Side-chain replacements in a minibinder against an HTH arsR-type domain-containing protein

Target sequence: MDAFAALGEPRRREILRLVSAAELSVGEIARRFEVTRPAISQHLRVLKEAGLVTERRNGTKRLYRARPETIAELRAYLEAFWDDSLRSLKGAAEQEEQQRRTRHGRRHESH

Starting binder sequence: PDLKLLKKLIKQEIELDKKFKKAKKEMDKAIKKKEKLEKEGGDKEEQKELAMKIRDILFAMMDIEAELNTIIALIKEQLAQ

The target was an HTH arsR-type domain-containing protein from the Terrabacteria group. Its largely helical site combined nonpolar residues such as Leu7, Leu78, Trp82 and Leu89 with the charged Arg13, Arg17 and Arg75. The 81-residue binder met it with two helices, the second making most of the contacts.

Every structure and effect on binding described here was computed, not measured. Each round placed replacements in the incumbent, the best binder so far.

Round 1 tried Asp17Asn/Phe59Val. Binder Asp17 had hydrogen-bonded to target Trp82, while binder Phe59 lay against target Leu7, Arg13, Leu16 and Arg17. In the prediction, the pair seemed highly unfavorable to binding. The variant could not be placed reliably, and this round alone could not apportion the blame.

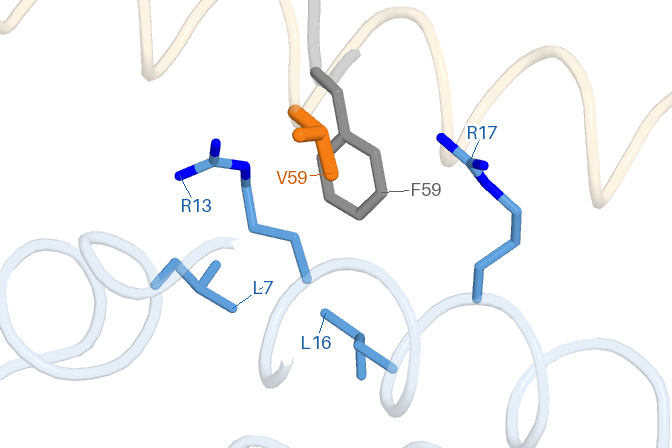
Phe59Val is shown with the old side chain gray, the new one orange, and target Leu7, Arg13, Leu16 and Arg17 blue. The close-ups each come from a single predicted structure, whose polar contacts are dashed; the text counts only contacts that most of the models share.

Round 2 made Phe20Asn in the first helix, where the ring had touched target Leu78 and Trp82. Predicted binding was on par with the incumbent's, so the starting design stayed. Asparagine kept only the Trp82 contact, suggesting that the ring contributed little.

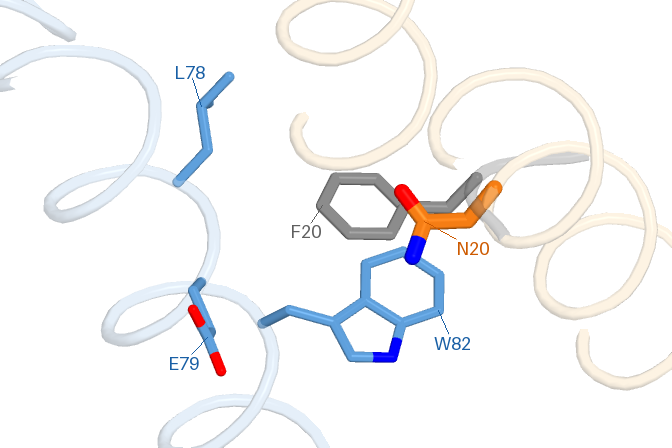
Phe20Asn is shown with target Leu78, Glu79 and Trp82.

Round 3 isolated Phe59Val, removing the ring from target Leu7, Arg13, Leu16 and Arg17. On this prediction, the replacement would make binding far weaker. Again no trustworthy arrangement emerged, so this change could account for the first round's loss. Valine was probably too short to fill the ring's space.

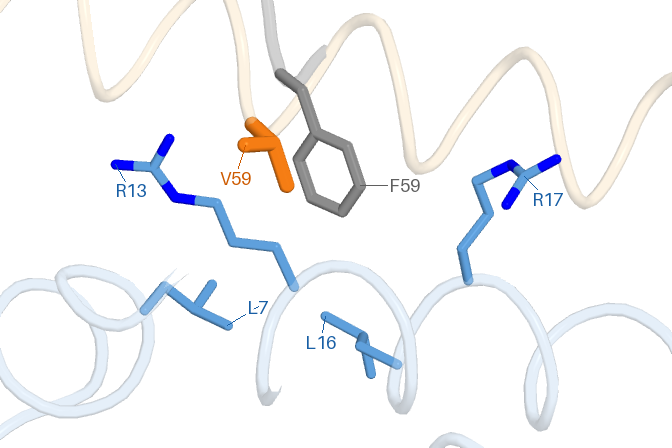
Phe59Val is shown among target Leu7, Arg13, Leu16 and Arg17.

Round 4, Phe59Lys/Leu79Lys, replaced the same ring and a leucine that had met target Ala92 and Glu96. The target was predicted to find this a much looser partner. There was no dependable complex to inspect. Lysine at position 59 may have clashed in charge with the target's arginines, but the two replacements were not separated.

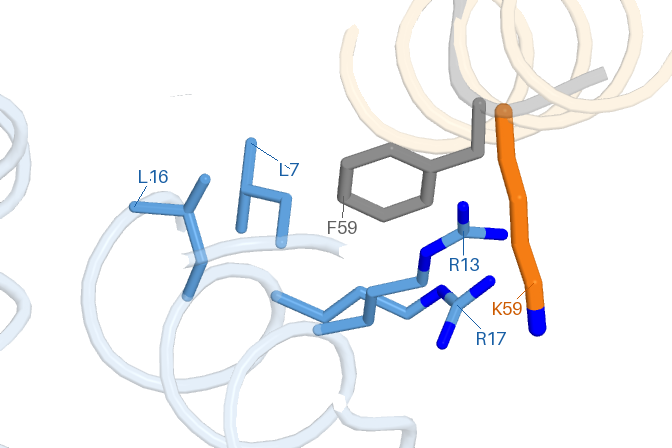
Phe59Lys, overlaid on the earlier design's pose, is shown with target Leu7, Arg13, Leu16 and Arg17.

Round 5 tried Phe20Tyr/Met27Leu. The phenylalanine had contacted target Leu78 and Trp82, and the methionine target Arg75. The pair seemed inconsequential for modelled binding and was not kept. Tyrosine still reached Trp82 and leucine Arg75, although two hydrogen bonds disappeared elsewhere.

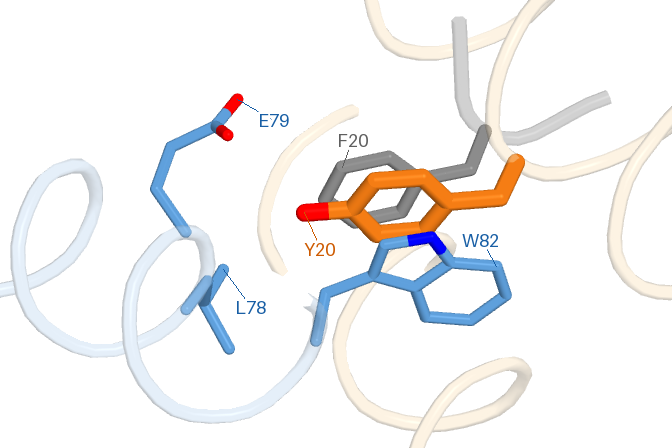
Phe20Tyr is shown with target Leu78, Glu79 and Trp82.

Round 6 made Leu16Val/Ile64Tyr, one replacement in each helix. The leucine had only grazed target Trp82, while the isoleucine rested against it. Computed binding was stronger, and this variant became the incumbent. Both new side chains met Trp82, and contacts appeared elsewhere with target Leu16, Arg17 and Ala21. A better fit around the tryptophan was plausible, though neither replacement could be credited alone.

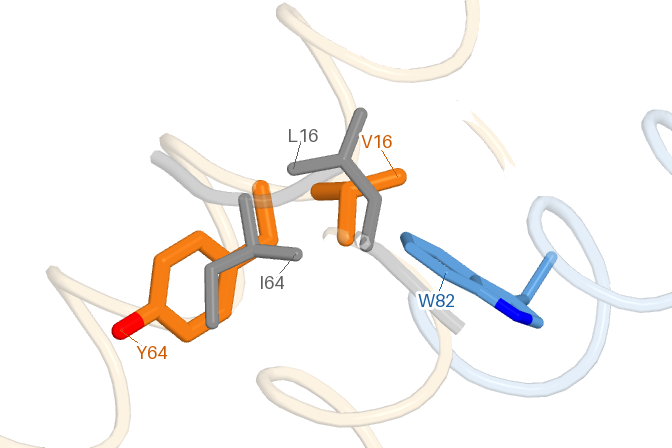
Leu16Val/Ile64Tyr is shown with target Trp82.

Round 7 put Phe59Asp into the new incumbent, whose ring still lay against target Leu7, Arg13, Leu16 and Arg17. On this prediction, binding would be far weaker. Aspartate merely brushed the arginines and lost both leucines. Complementary charge apparently could not stand in for a large nonpolar surface.

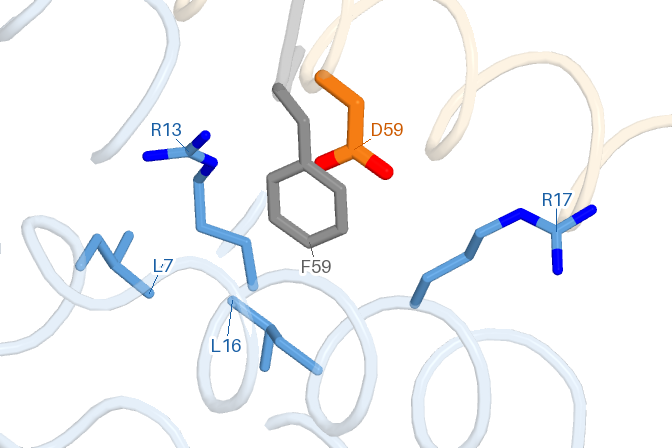
Phe59Asp is shown among target Leu7, Arg13, Leu16 and Arg17.

Round 8 made Arg55Tyr in the second helix. The arginine had touched target Leu16, Arg17 and Ile71 and hydrogen-bonded to target Ser20. The target was predicted to find this a much tighter partner, and the replacement was carried forward. Tyrosine gave up the hydrogen bond and Arg17, kept contact with Leu16, Ser20 and Ile71, and added target Ala66 and Thr70. Its rigid ring probably suited this uncharged patch better than a flexible, charged chain.

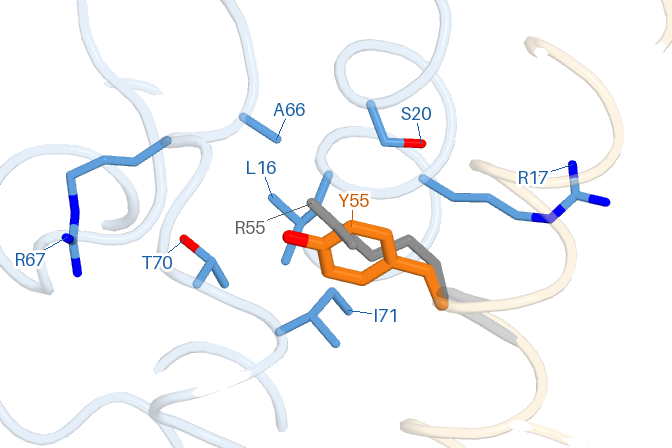
Arg55Tyr is shown with target Leu16, Ser20, Ala66, Thr70, Ile71 and their neighbors.

Round 9 tried Met52Asn, where methionine had leaned on target Arg17 and Ala21. It seemed unfavorable to predicted binding. Asparagine made a backbone hydrogen bond with Arg17 but lost Ala21, and binder Lys48 and Ala51 also lost contacts. The longer nonpolar chain likely covered this edge better.

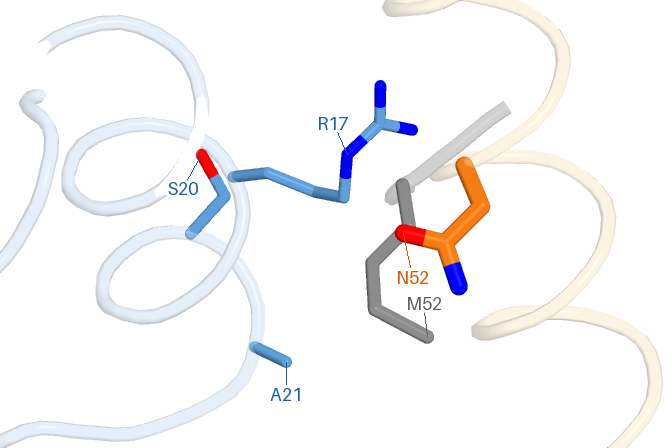
Met52Asn is shown with target Arg17, Ser20 and Ala21.

Round 10, Ile31Ala, shortened a side chain that had skimmed target Ile71 and Arg75. Modelled binding matched that of the incumbent, which stayed. Alanine made no consistent contact, suggesting that the position was peripheral.

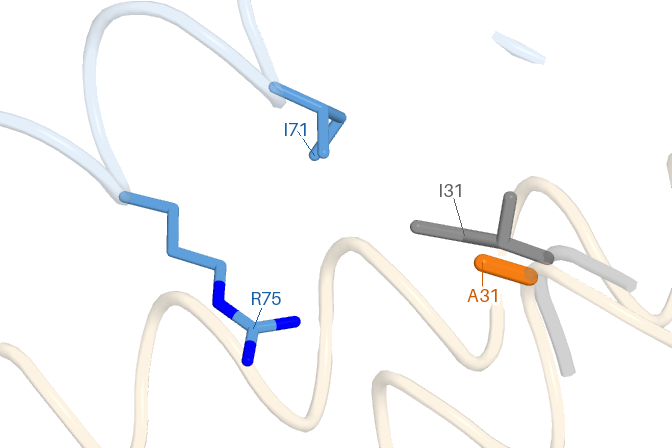
Ile31Ala is shown with target Ile71 and Arg75.

Round 11 made Glu65Leu, where glutamate had sat against target Leu78, Phe81 and Trp82. On this prediction, binding would be stronger, and the variant became the incumbent. Leucine touched the same residues, while binder Lys24 gained a contact with target Arg75. The likely benefit was that a charge no longer had to shed water to enter a nonpolar patch.

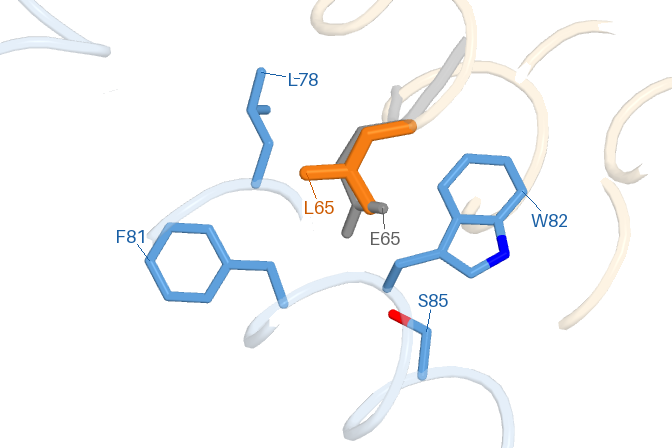
Glu65Leu is shown with target Leu78, Phe81, Trp82 and Ser85.

Round 12 tried Leu79Tyr near the binder's end, where leucine had met target Ala93 and Glu96. The target was expected to find this an essentially unchanged partner, so leucine stayed. Tyrosine also reached target Ala92, but extra contact at this rim apparently mattered little.

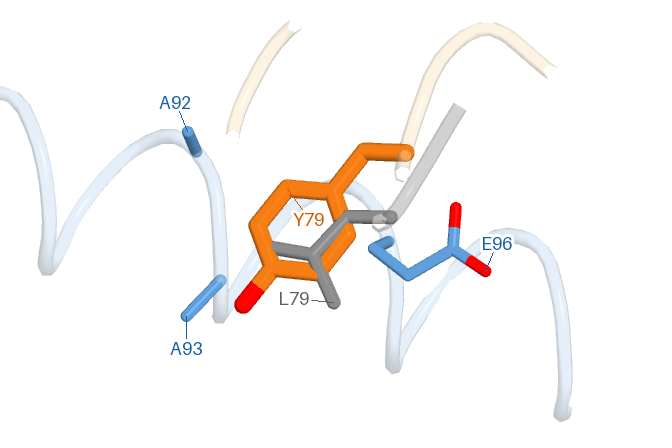
Leu79Tyr is shown with target Ala92, Ala93 and Glu96.

Round 13 made Leu68Lys at a position lying against target Trp82, Ser85 and Leu86. It seemed unfavorable to computed binding. Lysine kept those neighbors, so the cost may have come from partly burying its charge, or from contacts lost elsewhere.

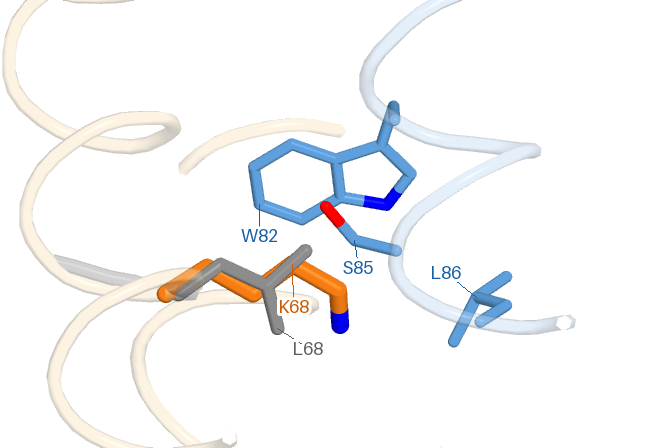
Leu68Lys is shown with target Trp82, Ser85 and Leu86.

Round 14 tried Leu58Met, where leucine had nestled against target Ile71, Leu74 and Leu78. Predicted binding was level with the incumbent's, and the replacement was not adopted. Methionine held those contacts and added target Arg75, suggesting that either nonpolar chain could serve.

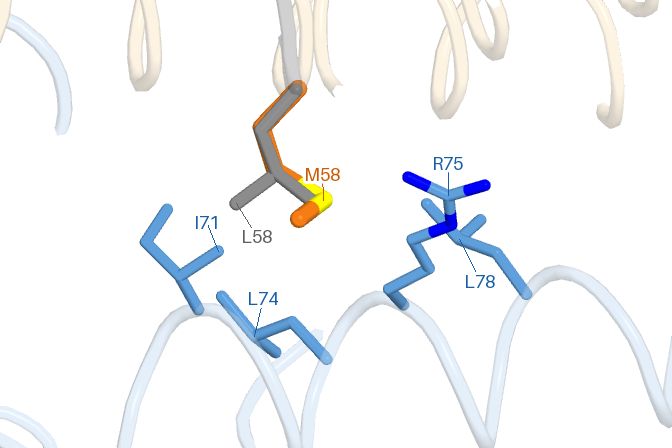
Leu58Met is shown with target Ile71, Leu74, Arg75 and Leu78.

Round 15 made Ile31Lys, where isoleucine had only glancing contact with target Ile71. On this prediction, binding would be about the same, and the incumbent stood. Lysine was similarly detached, its charge probably remaining in water.

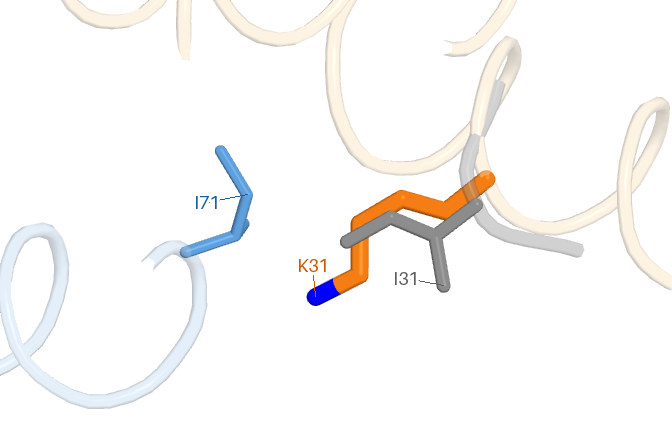
Ile31Lys is shown with target Ile71.

Round 16, Ile31Val/Ile54Val, trimmed two side chains near target Ile71, the first scarcely reaching it and the second resting on it. The target was predicted to find this an equivalent partner, and neither replacement was kept. Binder Val31 had no lasting contact, while Val54 still met target Ile71, which may have sufficed.

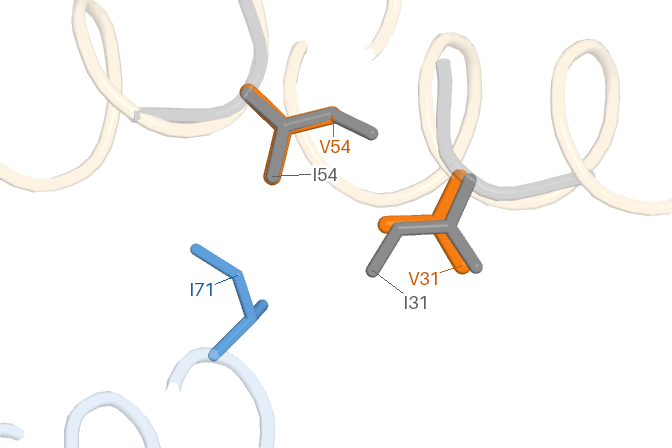
Ile31Val/Ile54Val is shown with target Ile71.

Round 17 tried Ile72Glu, where isoleucine had touched target Ser85 and Leu89. It seemed unfavorable to modelled binding. Glutamate kept both contacts and added hydrogen bonds to target Ser85 and Ser88, but these probably did not repay the cost of holding a charge beside Leu89.

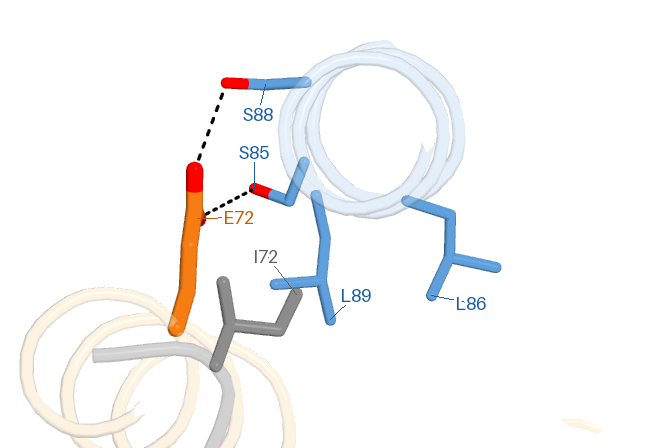
Ile72Glu is shown with target Ser85, Leu86, Ser88 and Leu89.

Round 18 made Asp63Leu, replacing a salt-bridge partner of target Arg13. On this prediction, binding would be weaker. Leucine found no stable contact, suggesting that the charge pair had been useful.

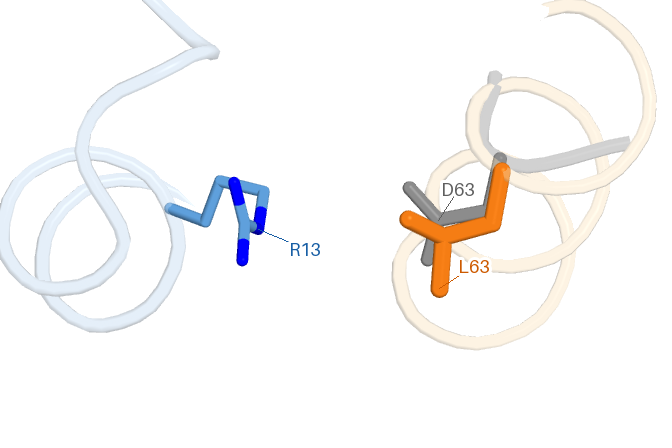
Asp63Leu is shown with target Arg13.

The best design was the incumbent from round 11, carrying Leu16Val/Arg55Tyr/Ile64Tyr/Glu65Leu. Its interface was confidently modelled, and its predicted binding was far stronger than the starting design's.

Final binder sequence: PDLKLLKKLIKQEIEVDKKFKKAKKEMDKAIKKKEKLEKEGGDKEEQKELAMKIYDILFAMMDYLAELNTIIALIKEQLAQ

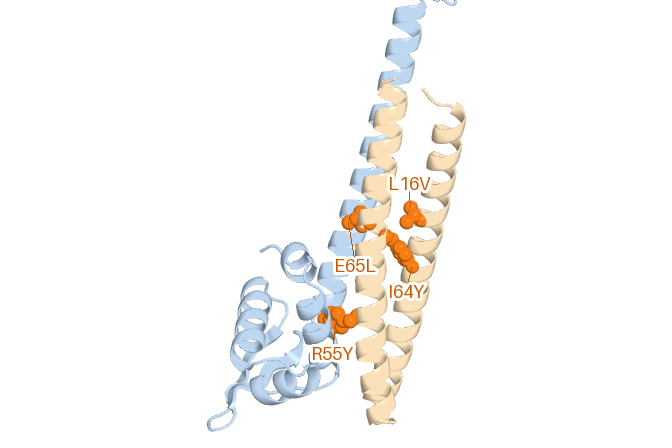
The final complex is shown with the target pale blue, the binder pale orange, and side chains differing from the start as orange spheres.

The predictions favored a binder whose second helix carried the interface. They called for phenylalanine at position 59 against target Leu7 and Arg13, and tyrosine at 55 between target Leu16 and Ile71. Around target Trp82 they favored binder Leu65 and Leu68, together with Val16 and Tyr64 as a pair. They also preferred nonpolar side chains at binder positions 52 and 72, and aspartate at 63 opposite target Arg13.

Binder positions 20, 27, 31, 54, 58 and 79 tolerated the replacements in the neutral rounds without predicted gain. The changes to avoid were small or charged residues at 59, a short polar residue at 52, charges at 65, 68 or 72, and loss of the salt bridge at 63. New hydrogen bonds did not compensate for giving up a well-placed nonpolar side chain.